Mutating a minibinder against a Pseudomonas glutathione S-transferase family protein

The target was a glutathione S-transferase family protein from Pseudomonas.

Target sequence: MALNPAGKVPTLVDHTSTPPLVINQSNAIIQFADAKAPGRLAPAHSGPKRDRVLDRYFFFVTDVIGPSHAAFFLRQAGLIDAATVIDQRVIEQLVYAERFLTGDFMAGDQFSMADISAFTIAASIHDRLDWAVLSRLSRWFDAIEARPAVQRGLKAFQNH

Starting minibinder sequence: MRIRPKRNGKDVSIDLDELDEVQRHNFRFHAVFFSNHLEARPDEEIRLEVRFGDDLSLEIESD

Folding the sequences together gives this model.
């Protein structure tokens, strides 16, 4: 019953629809939002730039976030050695992503949804990363964190 | 635009450090995402609720 990750997967309800629209998957929620404001967090039209944004967005979703949450559930079940194996892979995948930063952003020359998926998982495991040897990732993290809209999202909770 | 954490439909103050690792990431992810997504449309009516299981949610509304 269990410790199904789906039990913690968010559900979006859009109350401006009649009847209200219900979406049960985080990535579907993100695609729903992108479609409502095309061009905002990914290029509006199909093409290589949009493909790169989706490629990098899903890299962080499938290779970093997903495994990181699986390790959490293994720890909750008392399977610490198995969780540690996955935690190490998670760190290695996030470290690998430093090579995506040939410029300022994870998927090219503009801020995109790929930076959001990357930033939030990097924030979640922040203390596990050796930032001193990750100069590109460190500069990128500080720059993304400093963006006003990111700050507003972070401050939706406790500001102290 | 307002993003308000809720527990059982009531406004709450939630310290991210009080949440488990998965909840904390999901809250941070959606709050950051929607704050960035909705910045460009300040006059659009927005009434979204992102629910996390049975009792926690983020309410996202335009001003």
């Amino acid at each position: 019953m269990a410790l199904n990750p789906a039990g913690k997967v968010p559900t979006l309800v859009d109350h401006t629809s009649t009847p209200p629209l219900v979406i049960n998957q985080s990535n579907a929620i993100i695609q729903f939002a992108d479609a409502k404001a095309p061009g905002r967090l990914a290029p509006a039209h199909s093409g290589p730039k949009r493909d790169r944004v989706l490629d990098r967005y899903f890299f962080f979703v499938t290779d970093v976030i997903g495994p990181s949450h699986a390790a959490f559930f293994l720890r909750q079940a008392g399977l610490i050695d198995a969780a540690t194996v996955i935690d190490q892979r998670v760190i290695e995948q996030l470290v690998y992503a430093e090579r995506f930063l040939t410029g300022d952003f994870m998927a090219g020359d503009q801020f995109s949804m790929a930076d959001i998926s990357a930033f939030t998982i990097a924030a979640s495991i922040h203390d596990r990363l050796d930032w001193a040897v990750l100069s590109r990732l460190s500069r990128w993290f500080d720059a993304i964190e400093a963006r006003p809209a990111v700050q507003r999202g972070l401050k939706a909770f406790q500001n102290h | 635009m307002r993003i308000r954490p809720k527990r059982n439909g009531k406004d709450v103050s939630i310290d991210l450090d009080e949440l488990d690792e998965v909840q904390r990431h999901n809250f941070r992810f959606h709050a950051v995402f929607f704050s960035n997504h909705l910045e460009a449309r300040p006059d659009e009516e927005i009434r979204l609720e992102v629910r996390f299981g049975d009792d926690l949610s983020l309410e996202i509304e335009s001003d």

All structures and binding effects described here were computed, and experiments might show something different.

When Asn36Ala was introduced into the starting binder, which served as the first reference, predicted binding held steady. Asn36, in the binder's helix, had touched the target's Leu41, Phe111, Ile116 and Ala149, whereas alanine reached only Leu41. A polar amide may have gained little from such nonpolar neighbours. The mutation was not kept.

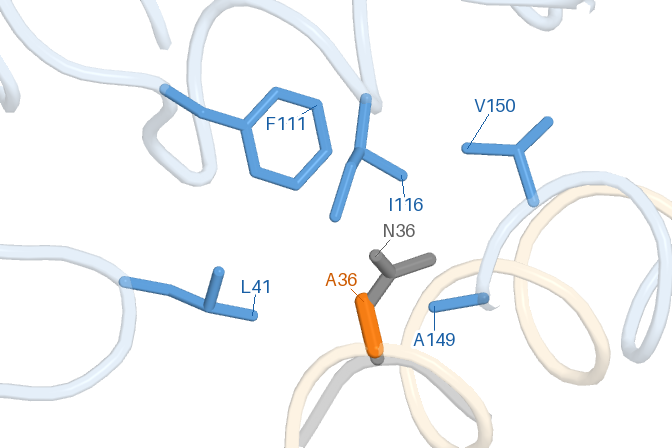
Asn36Ala near target Leu41, Phe111, Ile116 and Ala149, with the old side chain gray, the new one orange and target residues blue. Here and below, any dashes link polar atoms that lie close in one sampled model; the text goes by what most predictions agree on, which may be fewer bonds.

Binding after Arg51Leu was predicted to be about the same. This position in the binder's second strand paired with target Thr11 through a backbone hydrogen bond. Leucine preserved that bond and the contact with target Val13, and added packing against Leu3 and Thr11. The extra contact brought no evident benefit, and the reference stood.

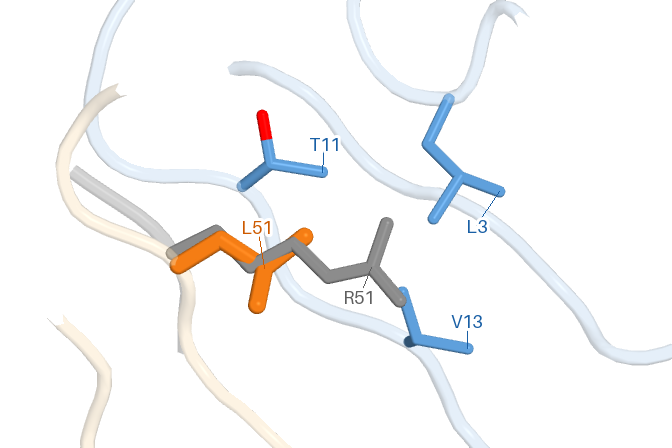
Arg51Leu beside target Leu3, Thr11 and Val13.

With Ile14Thr and Phe33Trp in place, the binder was predicted to underperform the reference. Threonine, in a binder loop, met target Phe157, which isoleucine had only grazed. In the helix, tryptophan retained phenylalanine's contacts with target Ile30, Ala33, Leu41 and Ile116 and also reached Met113, but binder Ala31 lost touch with Phe157. The larger ring may have shifted the helix, although neither mutation was tested alone. Both were discarded.

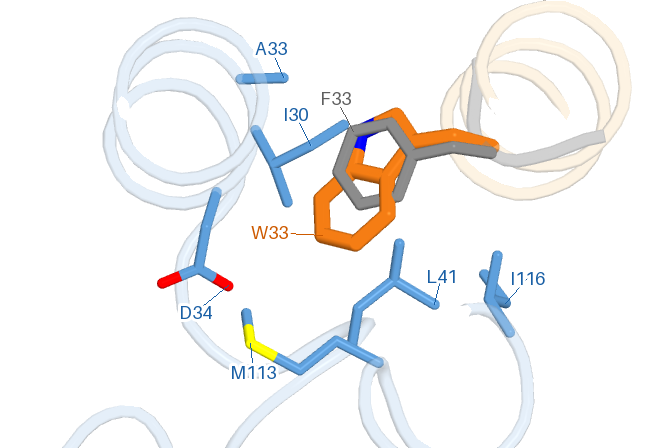
Phe33Trp among target Ile30, Ala33, Leu41, Met113 and Ile116.

For predicted binding, His30Asn was neutral. The histidine in the binder's helix had rested on target Pro10, which the shorter asparagine scarcely reached. Elsewhere, binder His37 and Leu48 gained contacts with target Leu41 and Phe32, respectively. Either these compensated or the histidine had contributed little. The reference was unchanged.

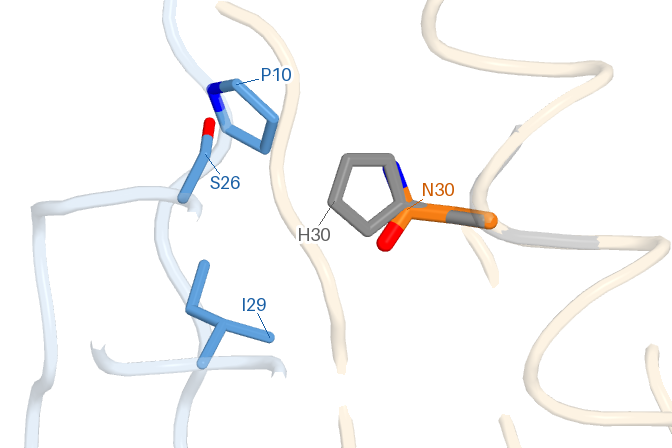
His30Asn near target Pro10, Ser26 and Ile29.

Incorporating Phe52Tyr did not appreciably alter computed affinity. Both rings, in the loop after the binder's second strand, lay against target Pro10, suggesting that the added hydroxyl was tolerated but had little to offer. Phenylalanine was retained.

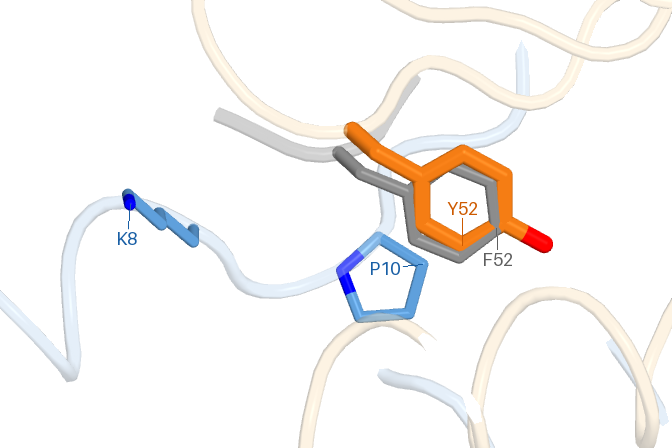
Phe52Tyr beside target Lys8 and Pro10.

For Asp20Met with Asn36Leu, the predicted outcome was a loss of affinity. Methionine, just before the binder's helix, still touched target Phe72 and added Gln76, but could not form aspartate's salt bridge to Lys8. Leucine exchanged a contact with target Leu41 for one with Val150. The lost charge pair or a poorer fit of the branched leucine could have been responsible, and neither mutation was carried forward.

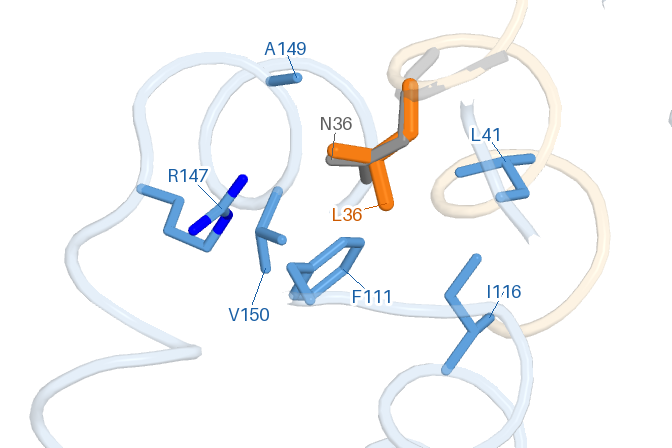
Asn36Leu among target Leu41, Phe111, Ile116, Ala149 and Val150.

When Arg51Ser was introduced, modelled binding stayed level. Serine gave up the contact with target Val13 but maintained the backbone bond to Thr11. Together with the leucine variant, this suggested that strand pairing mattered more here than the side chain. The reference kept its arginine.

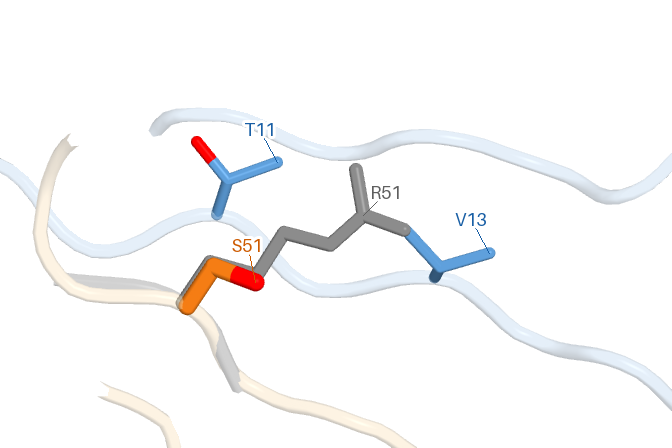
Arg51Ser beside target Thr11 and Val13.

Binding after Arg28Tyr was expected to be essentially unchanged. From the binder's helix, arginine had touched target Ala123 and Leu154 and hydrogen-bonded to Ser124. Tyrosine held only the Leu154 contact, but binder His25 gained a hydrogen bond to target His69 and a contact with Ser124, perhaps offsetting the loss. The variant was set aside.

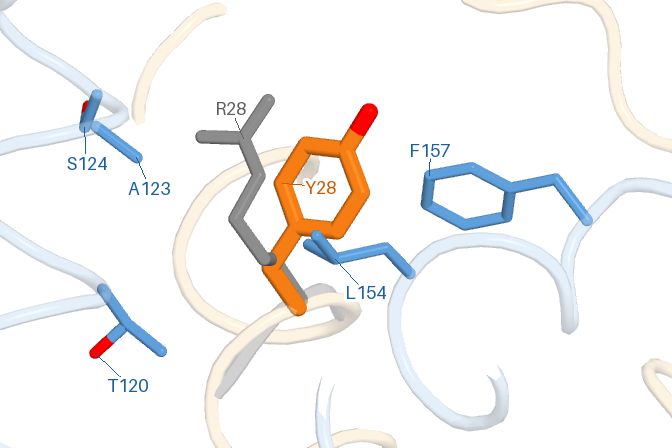
Arg28Tyr near target Ala123, Ser124 and Leu154.

With His25Val and Phe29Tyr in place, the binder fell below the reference in predicted binding. The original residues lay one helical turn apart. His25 had contacted target Ile65, His69 and Ile121 and hydrogen-bonded to Thr120, while Phe29 had nestled among target Ile30, Tyr57, Ile116, Ser117 and Thr120. The variant could not be placed reliably on the target, so its contacts offered no explanation. Valine may have left a gap, or the tyrosine hydroxyl may have been hard to bury. Both mutations were dropped.

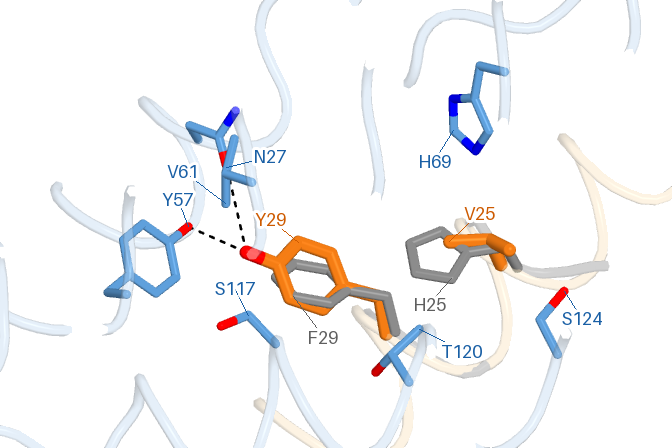
His25Val and Phe29Tyr with target Tyr57, His69, Ser117 and Thr120.

The combination of Arg47Gln and Arg51Gln was neutral for predicted binding. The glutamines preserved the strand's backbone bonds to target His15 and Thr11, although position 51 no longer touched target Val13 and binder Glu49 lost its hydrogen bond to His15. Neither positive charge seemed necessary, and the reference remained as it was.

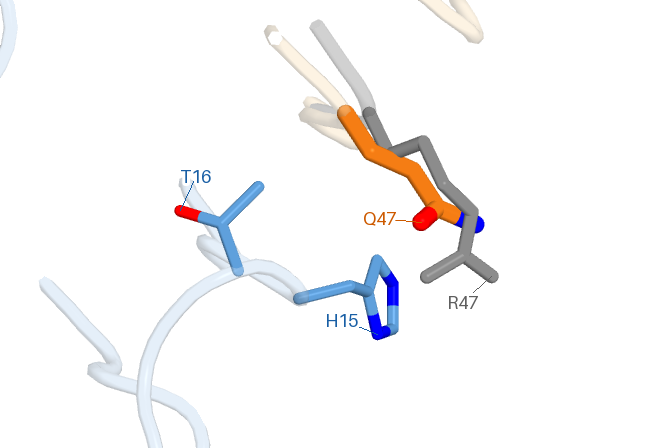
Arg47Gln beside target His15 and Thr16.

Incorporating Asn26Tyr and His30Phe boosted predicted affinity. In the binder's helix, tyrosine traded asparagine's hydrogen bond to the backbone of target Lys8 for packing against Pro10 and His69. One turn along, phenylalanine kept histidine's contact with target Pro10 and extended to Ser26, Ile29 and Ile30. The two rings probably covered this largely nonpolar surface better than the polar originals, though their separate contributions were unknown. This variant became the reference.

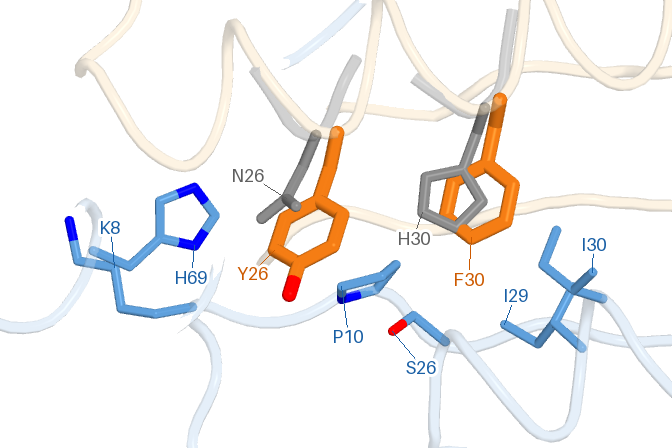
Asn26Tyr and His30Phe among target Pro10, Ser26, Ile29, Ile30 and His69.

For Ile14Val, the prediction was no real change in affinity. In the new reference, this binder loop residue made a backbone hydrogen bond with target Phe157. Valine, also branched and nonpolar but one carbon smaller, maintained the bond and added packing against the same residue. The conservative exchange was not adopted.

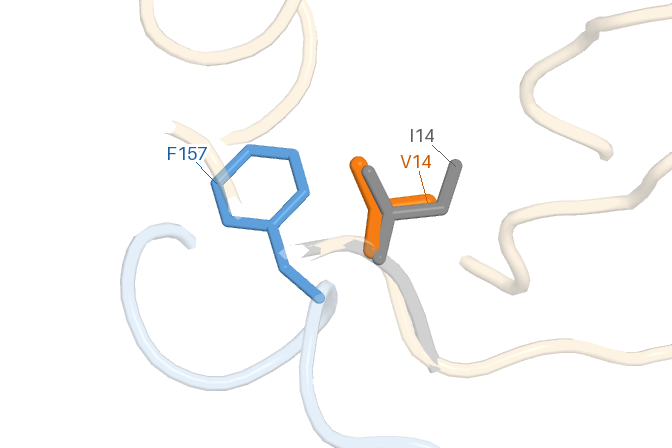
Ile14Val beside target Phe157.

When Phe33Leu was introduced into the reference, computed binding was about as strong as before. Leucine reached the same target residues as phenylalanine, namely Ile30, Ala33, Leu41 and Ile116, although binder Phe29 lost contact with target Tyr57 and binder Phe30 with target Ile30. This hydrophobic patch apparently did not require an aromatic ring. Phenylalanine stayed in the reference.

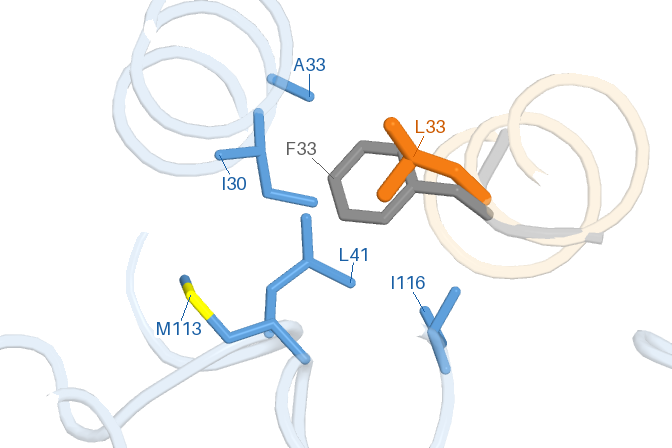
Phe33Leu among target Ile30, Ala33, Leu41 and Ile116.

With Phe29Leu and Val32Met in its helix, the binder was predicted to bind less well than the reference. Leucine still touched target Ile30 and Thr120 but lost Tyr57, Ile116 and Ser117. Methionine reached target Phe119 while giving up valine's contacts with Thr120 and Gly153, and binder His25, Phe34 and Ser35 also lost interactions. An underfilled site at position 29, a longer chain at 32, or both may have unsettled the helix. The pair was rejected.

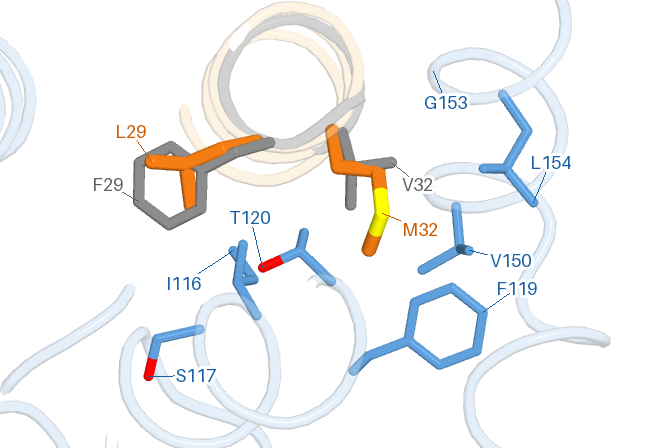
Phe29Leu and Val32Met near target Ile116, Ser117, Phe119, Thr120 and Val150.

For modelled binding, His37Trp was beneficial. Histidine, toward the end of the binder's helix, had lain against target Ala33 and Ala37. Tryptophan kept both contacts and formed a hydrogen bond to the Ala33 backbone. Histidine had made such a bond in the starting design, so the advantage may also have come from the broader ring covering the small alanines more fully. The mutation joined the reference.

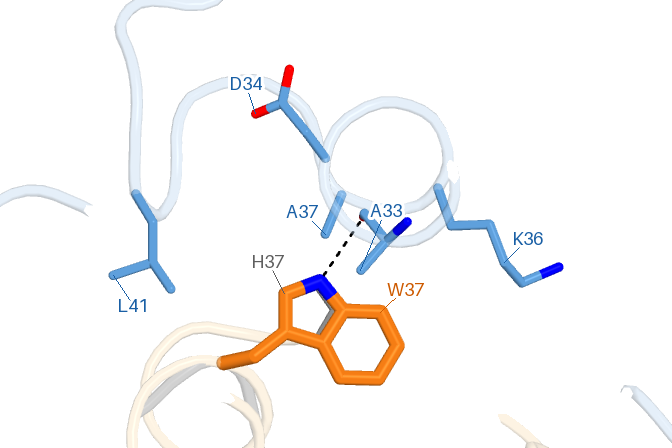
His37Trp near target Ala33, Ala37 and Leu41.

Incorporating Asp15Asn and Leu48Trp raised predicted affinity. Aspartate in the binder's loop had made no lasting contact, whereas asparagine touched target Gln158 and hydrogen-bonded to Asn159. On the second strand, tryptophan retained leucine's contacts with target Leu12, Asp14 and Phe32, added Ala33 and Lys36, and hydrogen-bonded to Asp14. An indole offers a wide nonpolar face and an NH donor, which plausibly suited this mixed site, but the gain could not be assigned to either mutation. Both were carried forward.

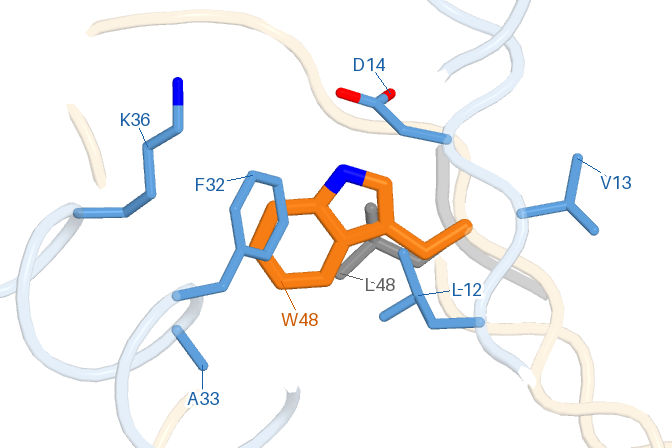
Leu48Trp among target Leu12, Asp14, Phe32, Ala33 and Lys36.

For Val32Lys with Glu44Lys, the predicted outcome was a large loss of affinity. Lys32 kept valine's contacts with target Ile116, Thr120, Val150 and Leu154, added Phe119 and Gly153, and hydrogen-bonded to Thr120. However, it put a charge in mostly hydrophobic surroundings, where the cost of shedding water probably outweighed the added contacts. In the loop after the helix, Lys44 lost glutamate's salt bridge to target Lys36. Either change could have done harm, and both were discarded.

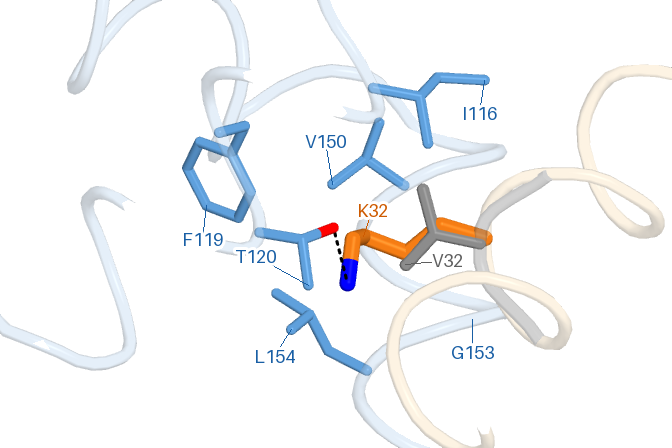
Val32Lys among target Ile116, Phe119, Thr120, Val150 and Leu154.

When Leu16Pro was introduced, predicted binding improved. Proline stayed against target Phe157 but lost leucine's backbone hydrogen bond to Asn159. Nearby, binder Ser13 and Ile14 gained backbone hydrogen bonds with target Gln158 and Ala156, respectively, while binder Asn15 lost its bond to Asn159. Target Phe157 gained binder Arg24 as a neighbour in place of Pro5 and Ala31. Because proline restricts the backbone, it may have held the loop in a shape suited to the target's C-terminal segment. The mutation was kept.

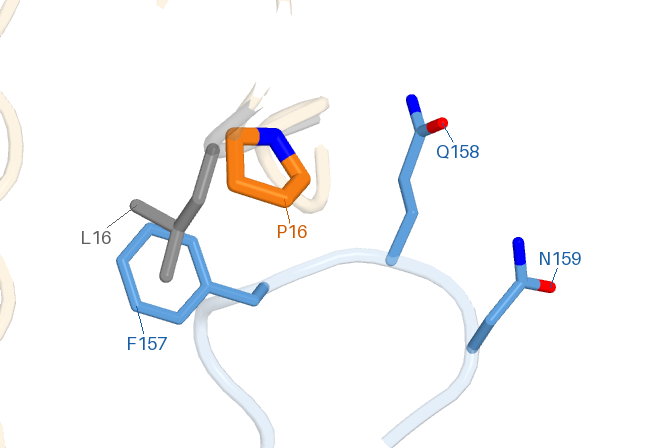
Leu16Pro beside target Phe157, Gln158 and Asn159.

This variant was the best overall. It carried Asp15Asn, Leu16Pro, Asn26Tyr, His30Phe, His37Trp and Leu48Trp, and was predicted to bind far better than the starting design, with a confidently modelled interface.

Final minibinder sequence: MRIRPKRNGKDVSINPDELDEVQRHYFRFFAVFFSNWLEARPDEEIRWEVRFGDDLSLEIESD

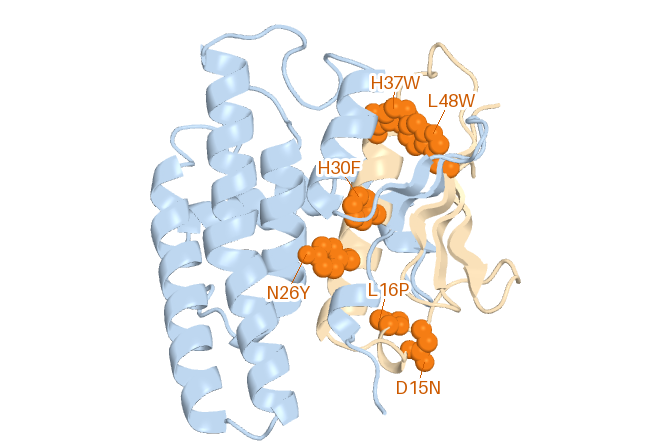
The final complex, with the target pale blue, the binder pale orange and side chains that differ from the start shown as orange spheres.

Overall, the predictions favored a binder helix with a broad hydrophobic, largely aromatic face. Tyr26 and Phe30 together covered the area around target Pro10, and Trp37 lay over target Ala33 and Ala37. The centre of the binder's face was best left with His25, Phe29 and a compact, nonpolar Val32, while position 33 accepted phenylalanine or leucine. Beside the helix, the predictions favored a strand paired with the backbone of target residues 11 to 15, with tryptophan at binder position 48 and latitude at 47 and 51. They also favored a binder loop containing Pro16 against the target's C-terminal segment.

The changes to avoid, each seen only in a double mutant, were a charged or longer side chain at binder position 32, replacement of His25 or Phe29, extra bulk at 33, and removal of the acidic residues at 20 and 44 that could pair with target lysines. Added contact alone did not reliably raise predicted affinity; the size and polarity of each side chain apparently had to suit the surface it met.